Interviewer: The starting design is a nanobody against an ESAT-6-like protein from Microbacterium.

Target: MSERIMVTQAGMDQLIDQLRDAVQHFTQLLETLDQEVSTLRGRWTGEASDAYDRAQREWTAKLTALNELLAEHRHTTVRAQEIFQDARRKNEALWS

Nanobody: EVQLVESGGGLVQAGGSLRLFCAASGFFVDILGISWLRQAPGKRREWVALITSSGNTYYADSVKDRFTISRDNAKNTVSLQMNSLKPEDTAIYFCARALFPPHPRREDDYDYWGQGTQVTVSS

Modelled complex:
Amino acid sequence: MSERIMVTQAGMDQLIDQLRDAVQHFTQLLETLDQEVSTLRGRWTGEASDAYDRAQREWTAKLTALNELLAEHRHTTVRAQEIFQDARRKNEALWS
Amino acid sequence: EVQLVESGGGLVQAGGSLRLFCAASGFFVDILGISWLRQAPGKRREWVALITSSGNTYYADSVKDRFTISRDNAKNTVSLQMNSLKPEDTAIYFCARALFPPHPRREDDYDYWGQGTQVTVSS
Repeated sequence: MSERIMVTQAGMDQLIDQLRDAVQHFTQLLETLDQEVSTLRGRWTGEASDAYDRAQREWTAKLTALNELLAEHRHTTVRAQEIFQDARRKNEALWS
Repeated sequence: EVQLVESGGGLVQAGGSLRLFCAASGFFVDILGISWLRQAPGKRREWVALITSSGNTYYADSVKDRFTISRDNAKNTVSLQMNSLKPEDTAIYFCARALFPPHPRREDDYDYWGQGTQVTVSS
């Protein structure tokens, strides 16, 4: 028996939009952090600057991957709905 | 799959206006930075404008006050309104996805580029 939670098309779109907004908000906080770090970095050299650069690349990679996943998820949901609507129309034509 | 597709280029007389569009697929444009760059014949590619995730905009001095970058999140597009065009604005214009955020100690990094759209400004 599948214990799947069924989500309507409207509910899924709302969830994707909420996640997109959350990721955007987190990205804006990181932009603010980067501006503040840039103000401090006029005096940084060596290991501290390199550590920040590595952290920044890791954050960027994770946020980029999540962004692409959310965009892919929305595309998949729209395509699945189109497939189901096409199947329903074909079945109705057969029974008419 | 990430794609960027530019459109809206063409021929326009000096003093005229043109609006370029960058349509993105495979990612949301409001989570990463998007830049416009251009390359004139025989010259190096030069940065033109940037819109960040926060919606902040930045411009090269050569286009400041004439060009406006904007974003339409519903259409997942970024656009460049170009006013008061000059012959020296003639170039192939590219949109590119900026790695977030542009780091002050690195040149801007772009991981995906569009094919470019030609803008020609006649005198």

How does it sit?

Designer: The structures and binding effects, however plausible, are computed rather than measured. Numbering is sequential along each chain, not by an antibody scheme.

All three binding loops lie against target helices. In CDR1, Phe28 rests on the target's Arg20, Leu70 and Ala71, and Asp30 forms a salt bridge with that arginine. CDR2 hydrogen-bonds to target Glu31. In CDR3, Arg97 pairs with target Glu68, while Leu99 and Phe100 cover target Thr60.

Interviewer: In the first step, does the Ser53Ala variant retain less affinity than the starting design?

Designer: No, it is predicted to retain about the same. This CDR2 residue bonds to target Gln24 and Glu31 through its backbone and leans on Thr27. Alanine does likewise, so the hydroxyl seems dispensable. A tie leaves the running best unchanged.

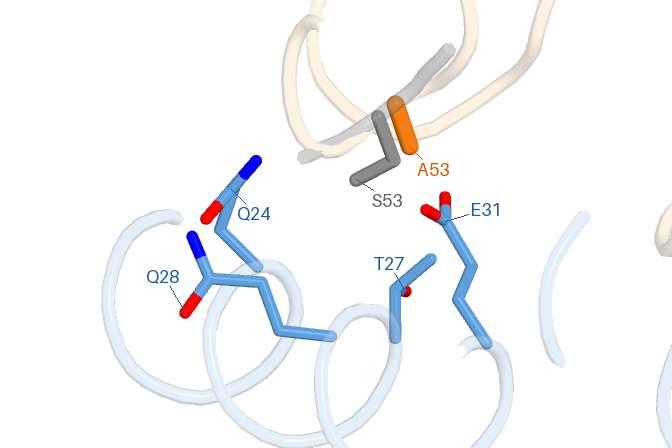
Ser53Ala near target Gln24, Thr27 and Glu31, with the old side chain gray, the new one orange and target residues blue. Dashes in these pictures mark polar contacts in a single prediction; only those that persist from model to model count as bonds in the text.

Interviewer: Is the Phe27Lys variant a tighter or looser binder than the running best?

Designer: Looser, by prediction, so phenylalanine stays. It only grazes target Asn67, Glu68 and Ala71, and the lysine variant cannot be placed reliably. The ring may support CDR1's shape, but the contacts don't explain the loss.

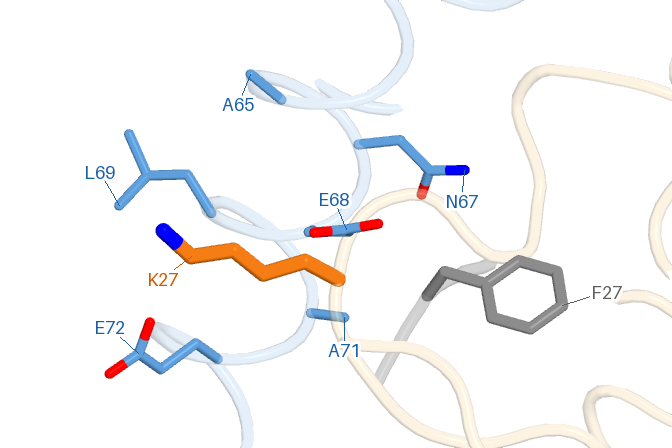
Phe27Lys laid onto the earlier pose, near target Asn67, Glu68 and Ala71.

Interviewer: Tell me what Leu32Val does to affinity.

Designer: It leaves predicted affinity about unchanged. This CDR1 leucine brushes target Thr64 and Asn67, and valine brushes just Asn67, so there seems little to lose.

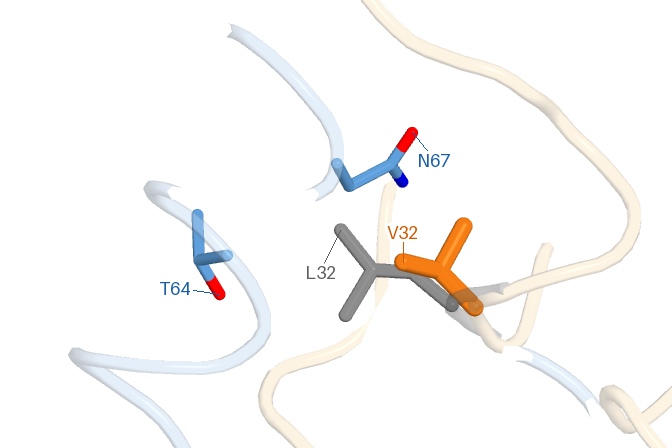
Leu32Val beside target Thr64 and Asn67.

Interviewer: Up, down or flat: how does Pro102His affect binding?

Designer: Flat, as modelled. Proline in CDR3 hardly reaches target Asp34, whereas histidine packs against it and forms a hydrogen bond. Binder Phe100 meanwhile trades target Thr27, Leu30 and Glu31 for Arg57, possibly offsetting the gain.

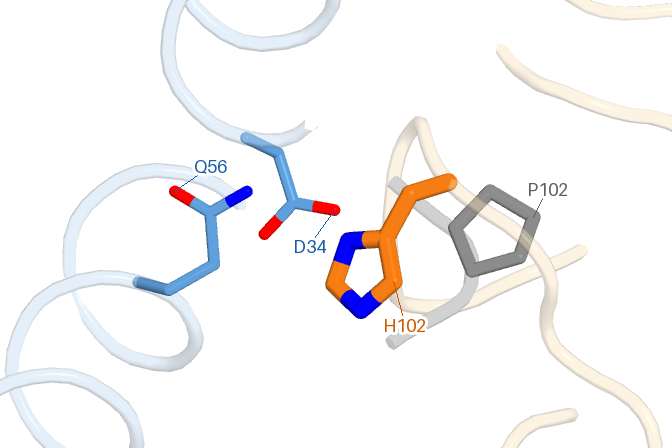
Pro102His beside target Asp34 and Gln56.

Interviewer: What's the binding verdict on Ser53Thr?

Designer: Indifferent, with no real change predicted. Threonine still rests on target Thr27, but a hydrogen bond to Glu31 replaces the backbone bonds to Gln24 and Glu31. Serine stays.

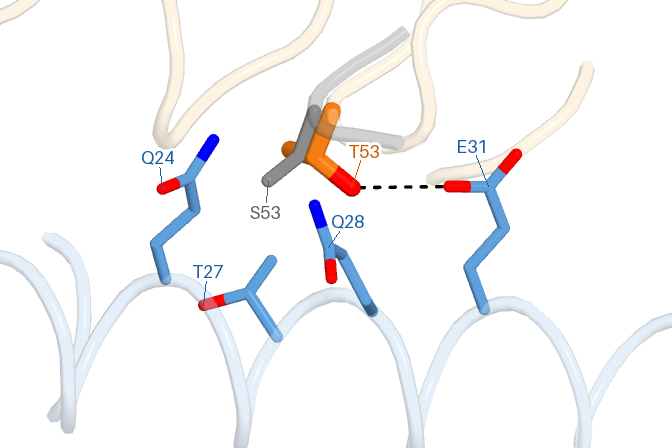
Ser53Thr among target Gln24, Thr27 and Glu31.

Interviewer: How does Arg97Gln alter recognition of the target?

Designer: Predicted recognition worsens, so arginine stays. It forms a salt bridge with target Glu68, which neutral glutamine cannot make. That is the likely cause, although the variant has no dependable pose.

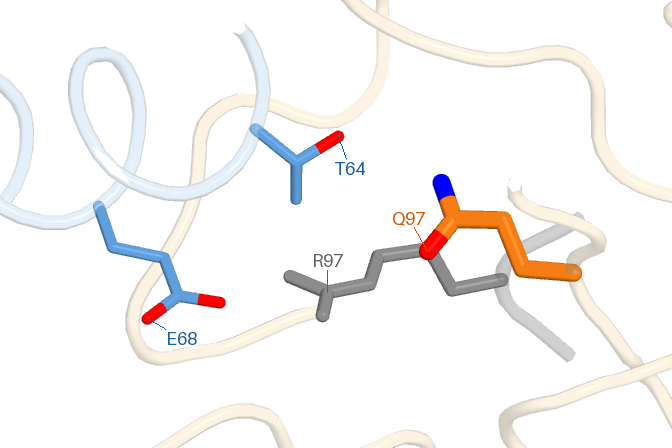
Arg97Gln near target Thr64 and Glu68.

Interviewer: Does the Pro102Ser variant retain less affinity than the running best?

Designer: No, it is predicted to hold more, and becomes the running best. Serine turns proline's faint touch on target Asp34 into packing and a hydrogen bond, and binder Leu99 gains a backbone bond to target Thr60. Histidine also bonds to Asp34, so that bond alone is no explanation. Serine's smaller size may let the loop settle better.

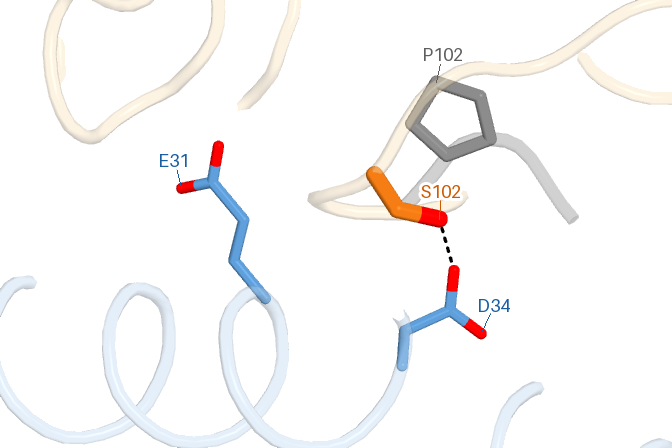
Pro102Ser beside target Glu31 and Asp34.

Interviewer: Does Ser53Asp make a tighter or looser binder?

Designer: Far looser in the prediction, and it is dropped. Serine sits against target Thr27, while the variant has no trustworthy placement. Since alanine and threonine are tolerated, repulsion between aspartate and nearby target Glu31 is a plausible cause.

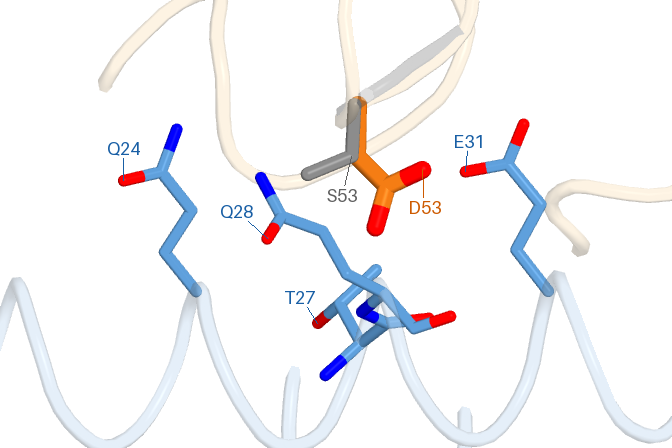
Ser53Asp laid onto the earlier pose, near target Thr27, Gln28 and Glu31.

Interviewer: Tell me what Phe28Leu, Ile31Phe and Pro101Asn together do to affinity.

Designer: They lower predicted affinity, and none is kept. All replace packing residues: Phe28 lies against the target patch around Leu70, Ile31 against target Val23, Gln24 and Asn67, and Pro101 against target Thr27, Leu30, Glu31 and Gln56. The new pose is uncertain, and no single mutation can be blamed.

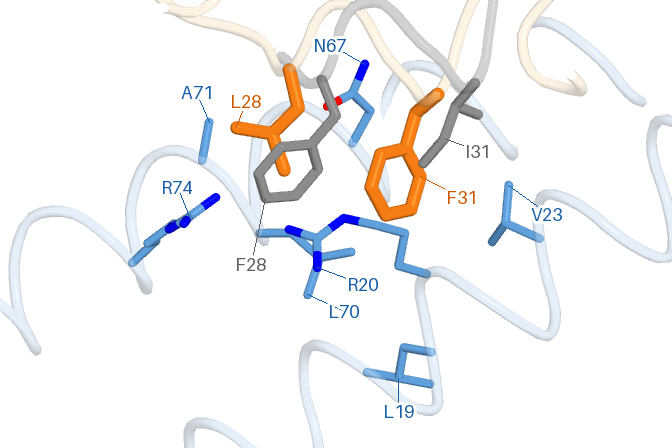
Ile31Phe and Phe28Leu near target Arg20, Val23, Asn67 and Leu70.

Interviewer: Is binding up, down or flat with Ile31Leu?

Designer: Up, as computed, and leucine is carried forward. It keeps isoleucine's contacts with target Val23, Gln24, Thr27 and Asn67 and adds packing against Arg20. Branching farther from the backbone may suit this patch. Elsewhere, binder Phe100 gains target Asp53, while binder Leu99 loses its backbone bond.

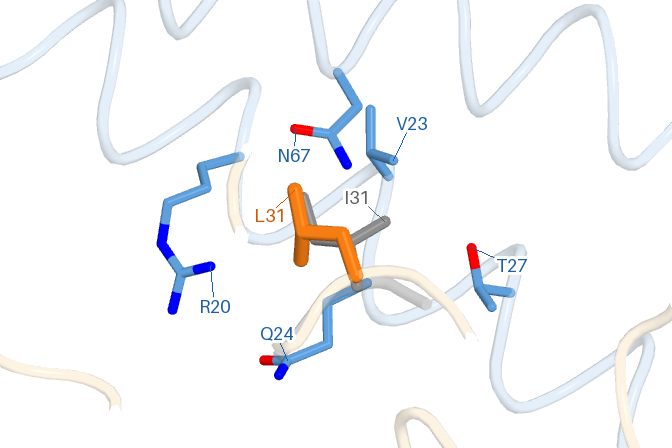
Ile31Leu among target Arg20, Val23, Gln24 and Asn67.

Interviewer: What's the verdict on Thr52Met, Phe100Arg and Asp109Tyr together?

Designer: Favorable: stronger predicted binding, so all three join the running best. In CDR2, methionine gives up threonine's hydrogen bond to target Glu31 but lies against both Glu31 and Gln35. Where phenylalanine only packs, Arg100 forms salt bridges with target Asp34 and Asp53, though close to the target's positive Arg41. Tyr109 loses aspartate's bridge to target Arg57 and finds no lasting partner. Matching the acidic pair may help, but this step isolates no mutation.

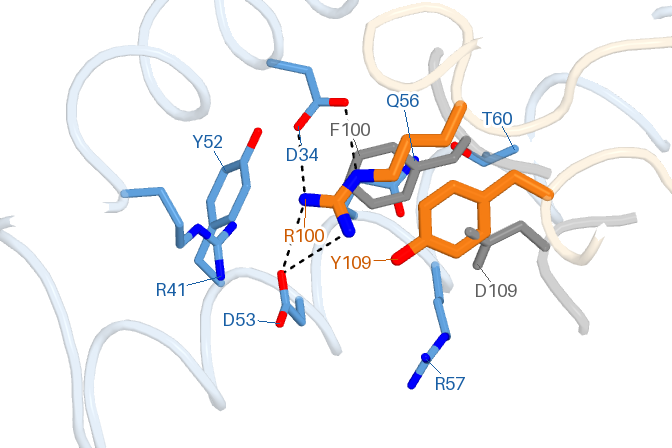
Phe100Arg and Asp109Tyr with target Asp34, Arg41, Asp53 and Arg57.

Interviewer: How do Phe28Leu, Asp30Thr and Ser54Arg alter recognition?

Designer: Modelled recognition is essentially unchanged, and none is adopted. Leu28 keeps target Leu70 and Ala71 but loses Arg20 and Arg74, and Thr30 forfeits the salt bridge to target Arg20. In CDR2, Arg54 adds hydrogen bonds to target Thr32 and Gln35, so gains and losses may cancel.

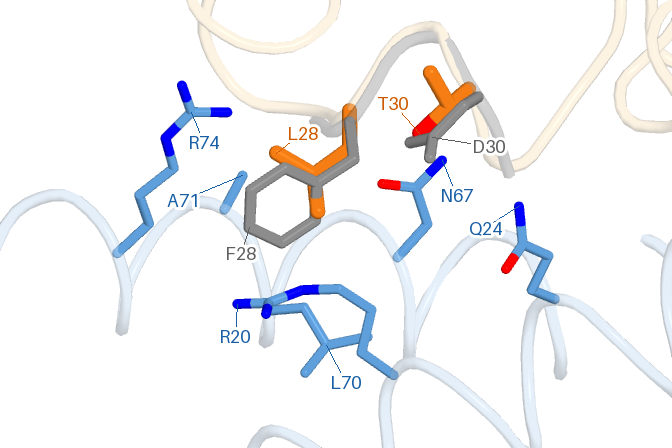
Phe28Leu and Asp30Thr near target Arg20, Gln24, Leu70 and Ala71.

Interviewer: Does the Tyr58Lys variant retain less affinity?

Designer: No, its expected affinity is about the same. The CDR2 tyrosine hydrogen-bonds to target Gln35, which lysine only skims, suggesting that the bond adds little. Tyrosine stays.

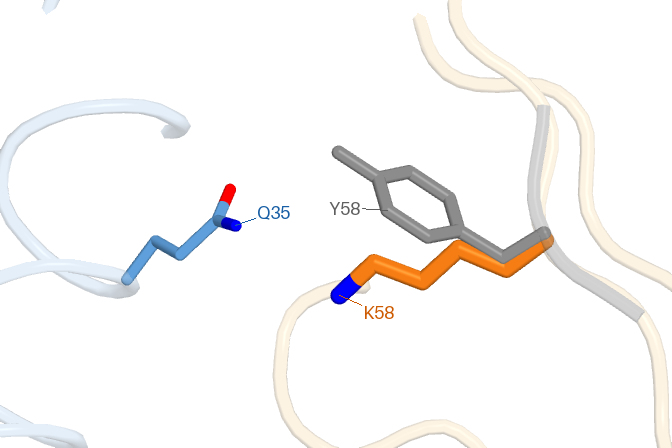
Tyr58Lys beside target Gln35.

Interviewer: Is the Gly33Ala variant tighter or looser?

Designer: Neither; predicted affinity roughly matches the running best. Either residue at this CDR1 position scarcely meets target Glu31, and glycine remains.

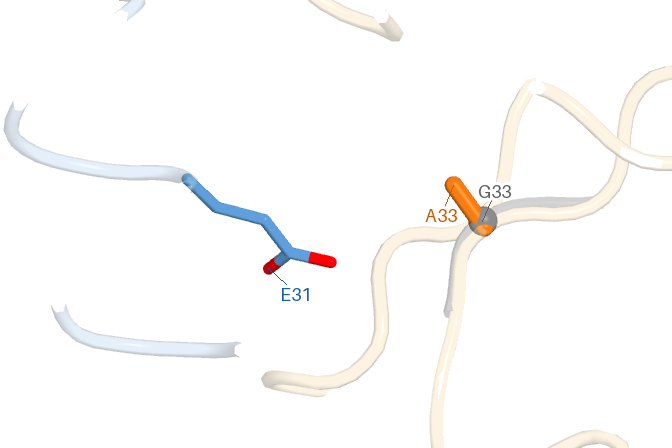
Gly33Ala beside target Glu31.

Interviewer: Tell me what Ile34Val does to affinity.

Designer: It leaves computed affinity much as it is. Neither side chain makes sustained contact with the target from this end of CDR1, so an unchanged result is unsurprising. Isoleucine stays.

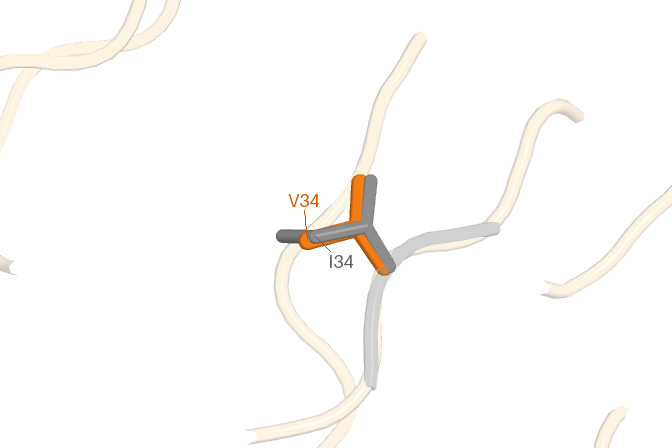
Ile34Val, with no target residue close enough to draw.

Interviewer: Up, down or flat for Gly26Tyr, Met52Thr and Arg97Asn together?

Designer: Predicted binding goes down, and the set is dropped. Tyr26 packs against target Glu72 and His75, where glycine offers almost no contact. However, Thr52 loses methionine's packing on target Glu31 and Gln35, and Asn97 loses the bridge to target Glu68. That echoes Arg97Gln, though the effects cannot be separated here.

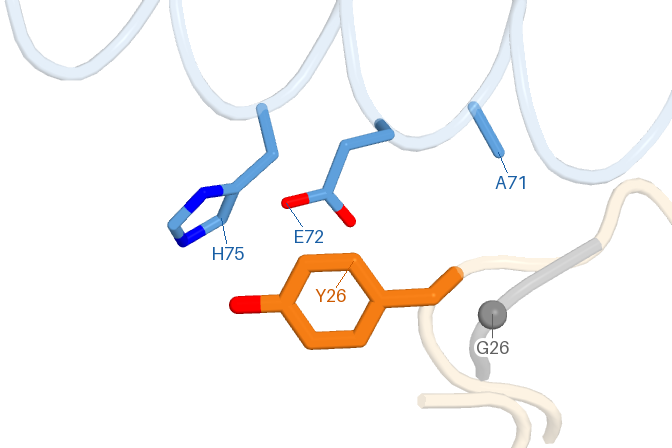
Gly26Tyr near target Ala71, Glu72 and His75.

Interviewer: What's the binding verdict on Leu31Asn?

Designer: Unfavorable: weaker predicted binding, so leucine stays. Asparagine still meets target Val23, Gln24 and Asn67, but swaps packing on Arg20 for a bond to its backbone and loses the backbone bond to Thr27. A polar amide probably suits this spot less well than a hydrocarbon.

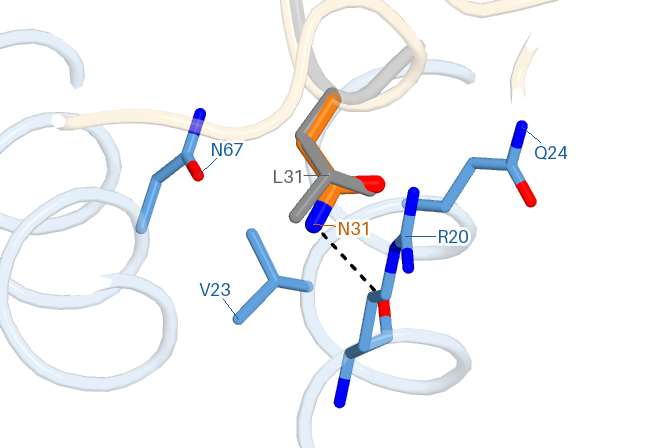
Leu31Asn among target Arg20, Val23, Gln24 and Asn67.

Interviewer: Which design is best overall?

Designer: The one carrying Ile31Leu, Thr52Met, Phe100Arg, Pro102Ser and Asp109Tyr. It is predicted to bind far better than the start, with moderate confidence in its interface.

Its sequence: EVQLVESGGGLVQAGGSLRLFCAASGFFVDLLGISWLRQAPGKRREWVALIMSSGNTYYADSVKDRFTISRDNAKNTVSLQMNSLKPEDTAIYFCARALRPSHPRREDYYDYWGQGTQVTVSS

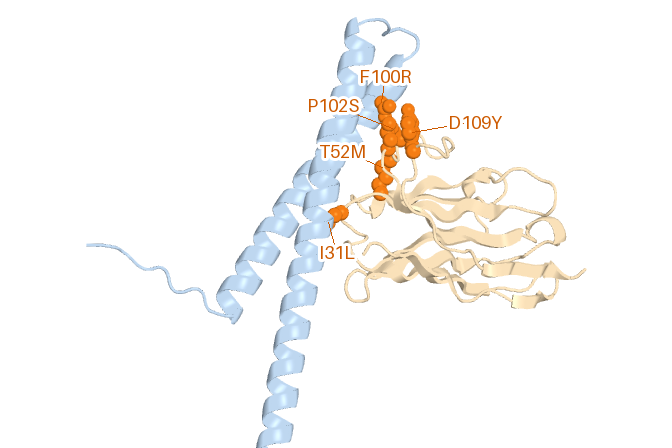
The final complex, with the target pale blue, the binder pale orange and side chains that differ from the start as orange spheres.

Interviewer: What does this target want from a binder?

Designer: The predictions favor hydrophobic CDR1 packing, with Phe28 and Leu31 covering the target's Arg20, Val23, Leu70 and Ala71. They favor Arg97 opposite target Glu68, and a small polar serine at binder position 102 against target Asp34. Arg100, bridging target Asp34 and Asp53, and Met52, lying across target Glu31 and Gln35, are supported only as a package with Tyr109.

On the binder, the predictions argue against neutralizing position 97, putting asparagine at 31 or replacing Phe27 with lysine. Above all, they favor keeping binder position 53 small and uncharged, with no acid beside the target's Glu31.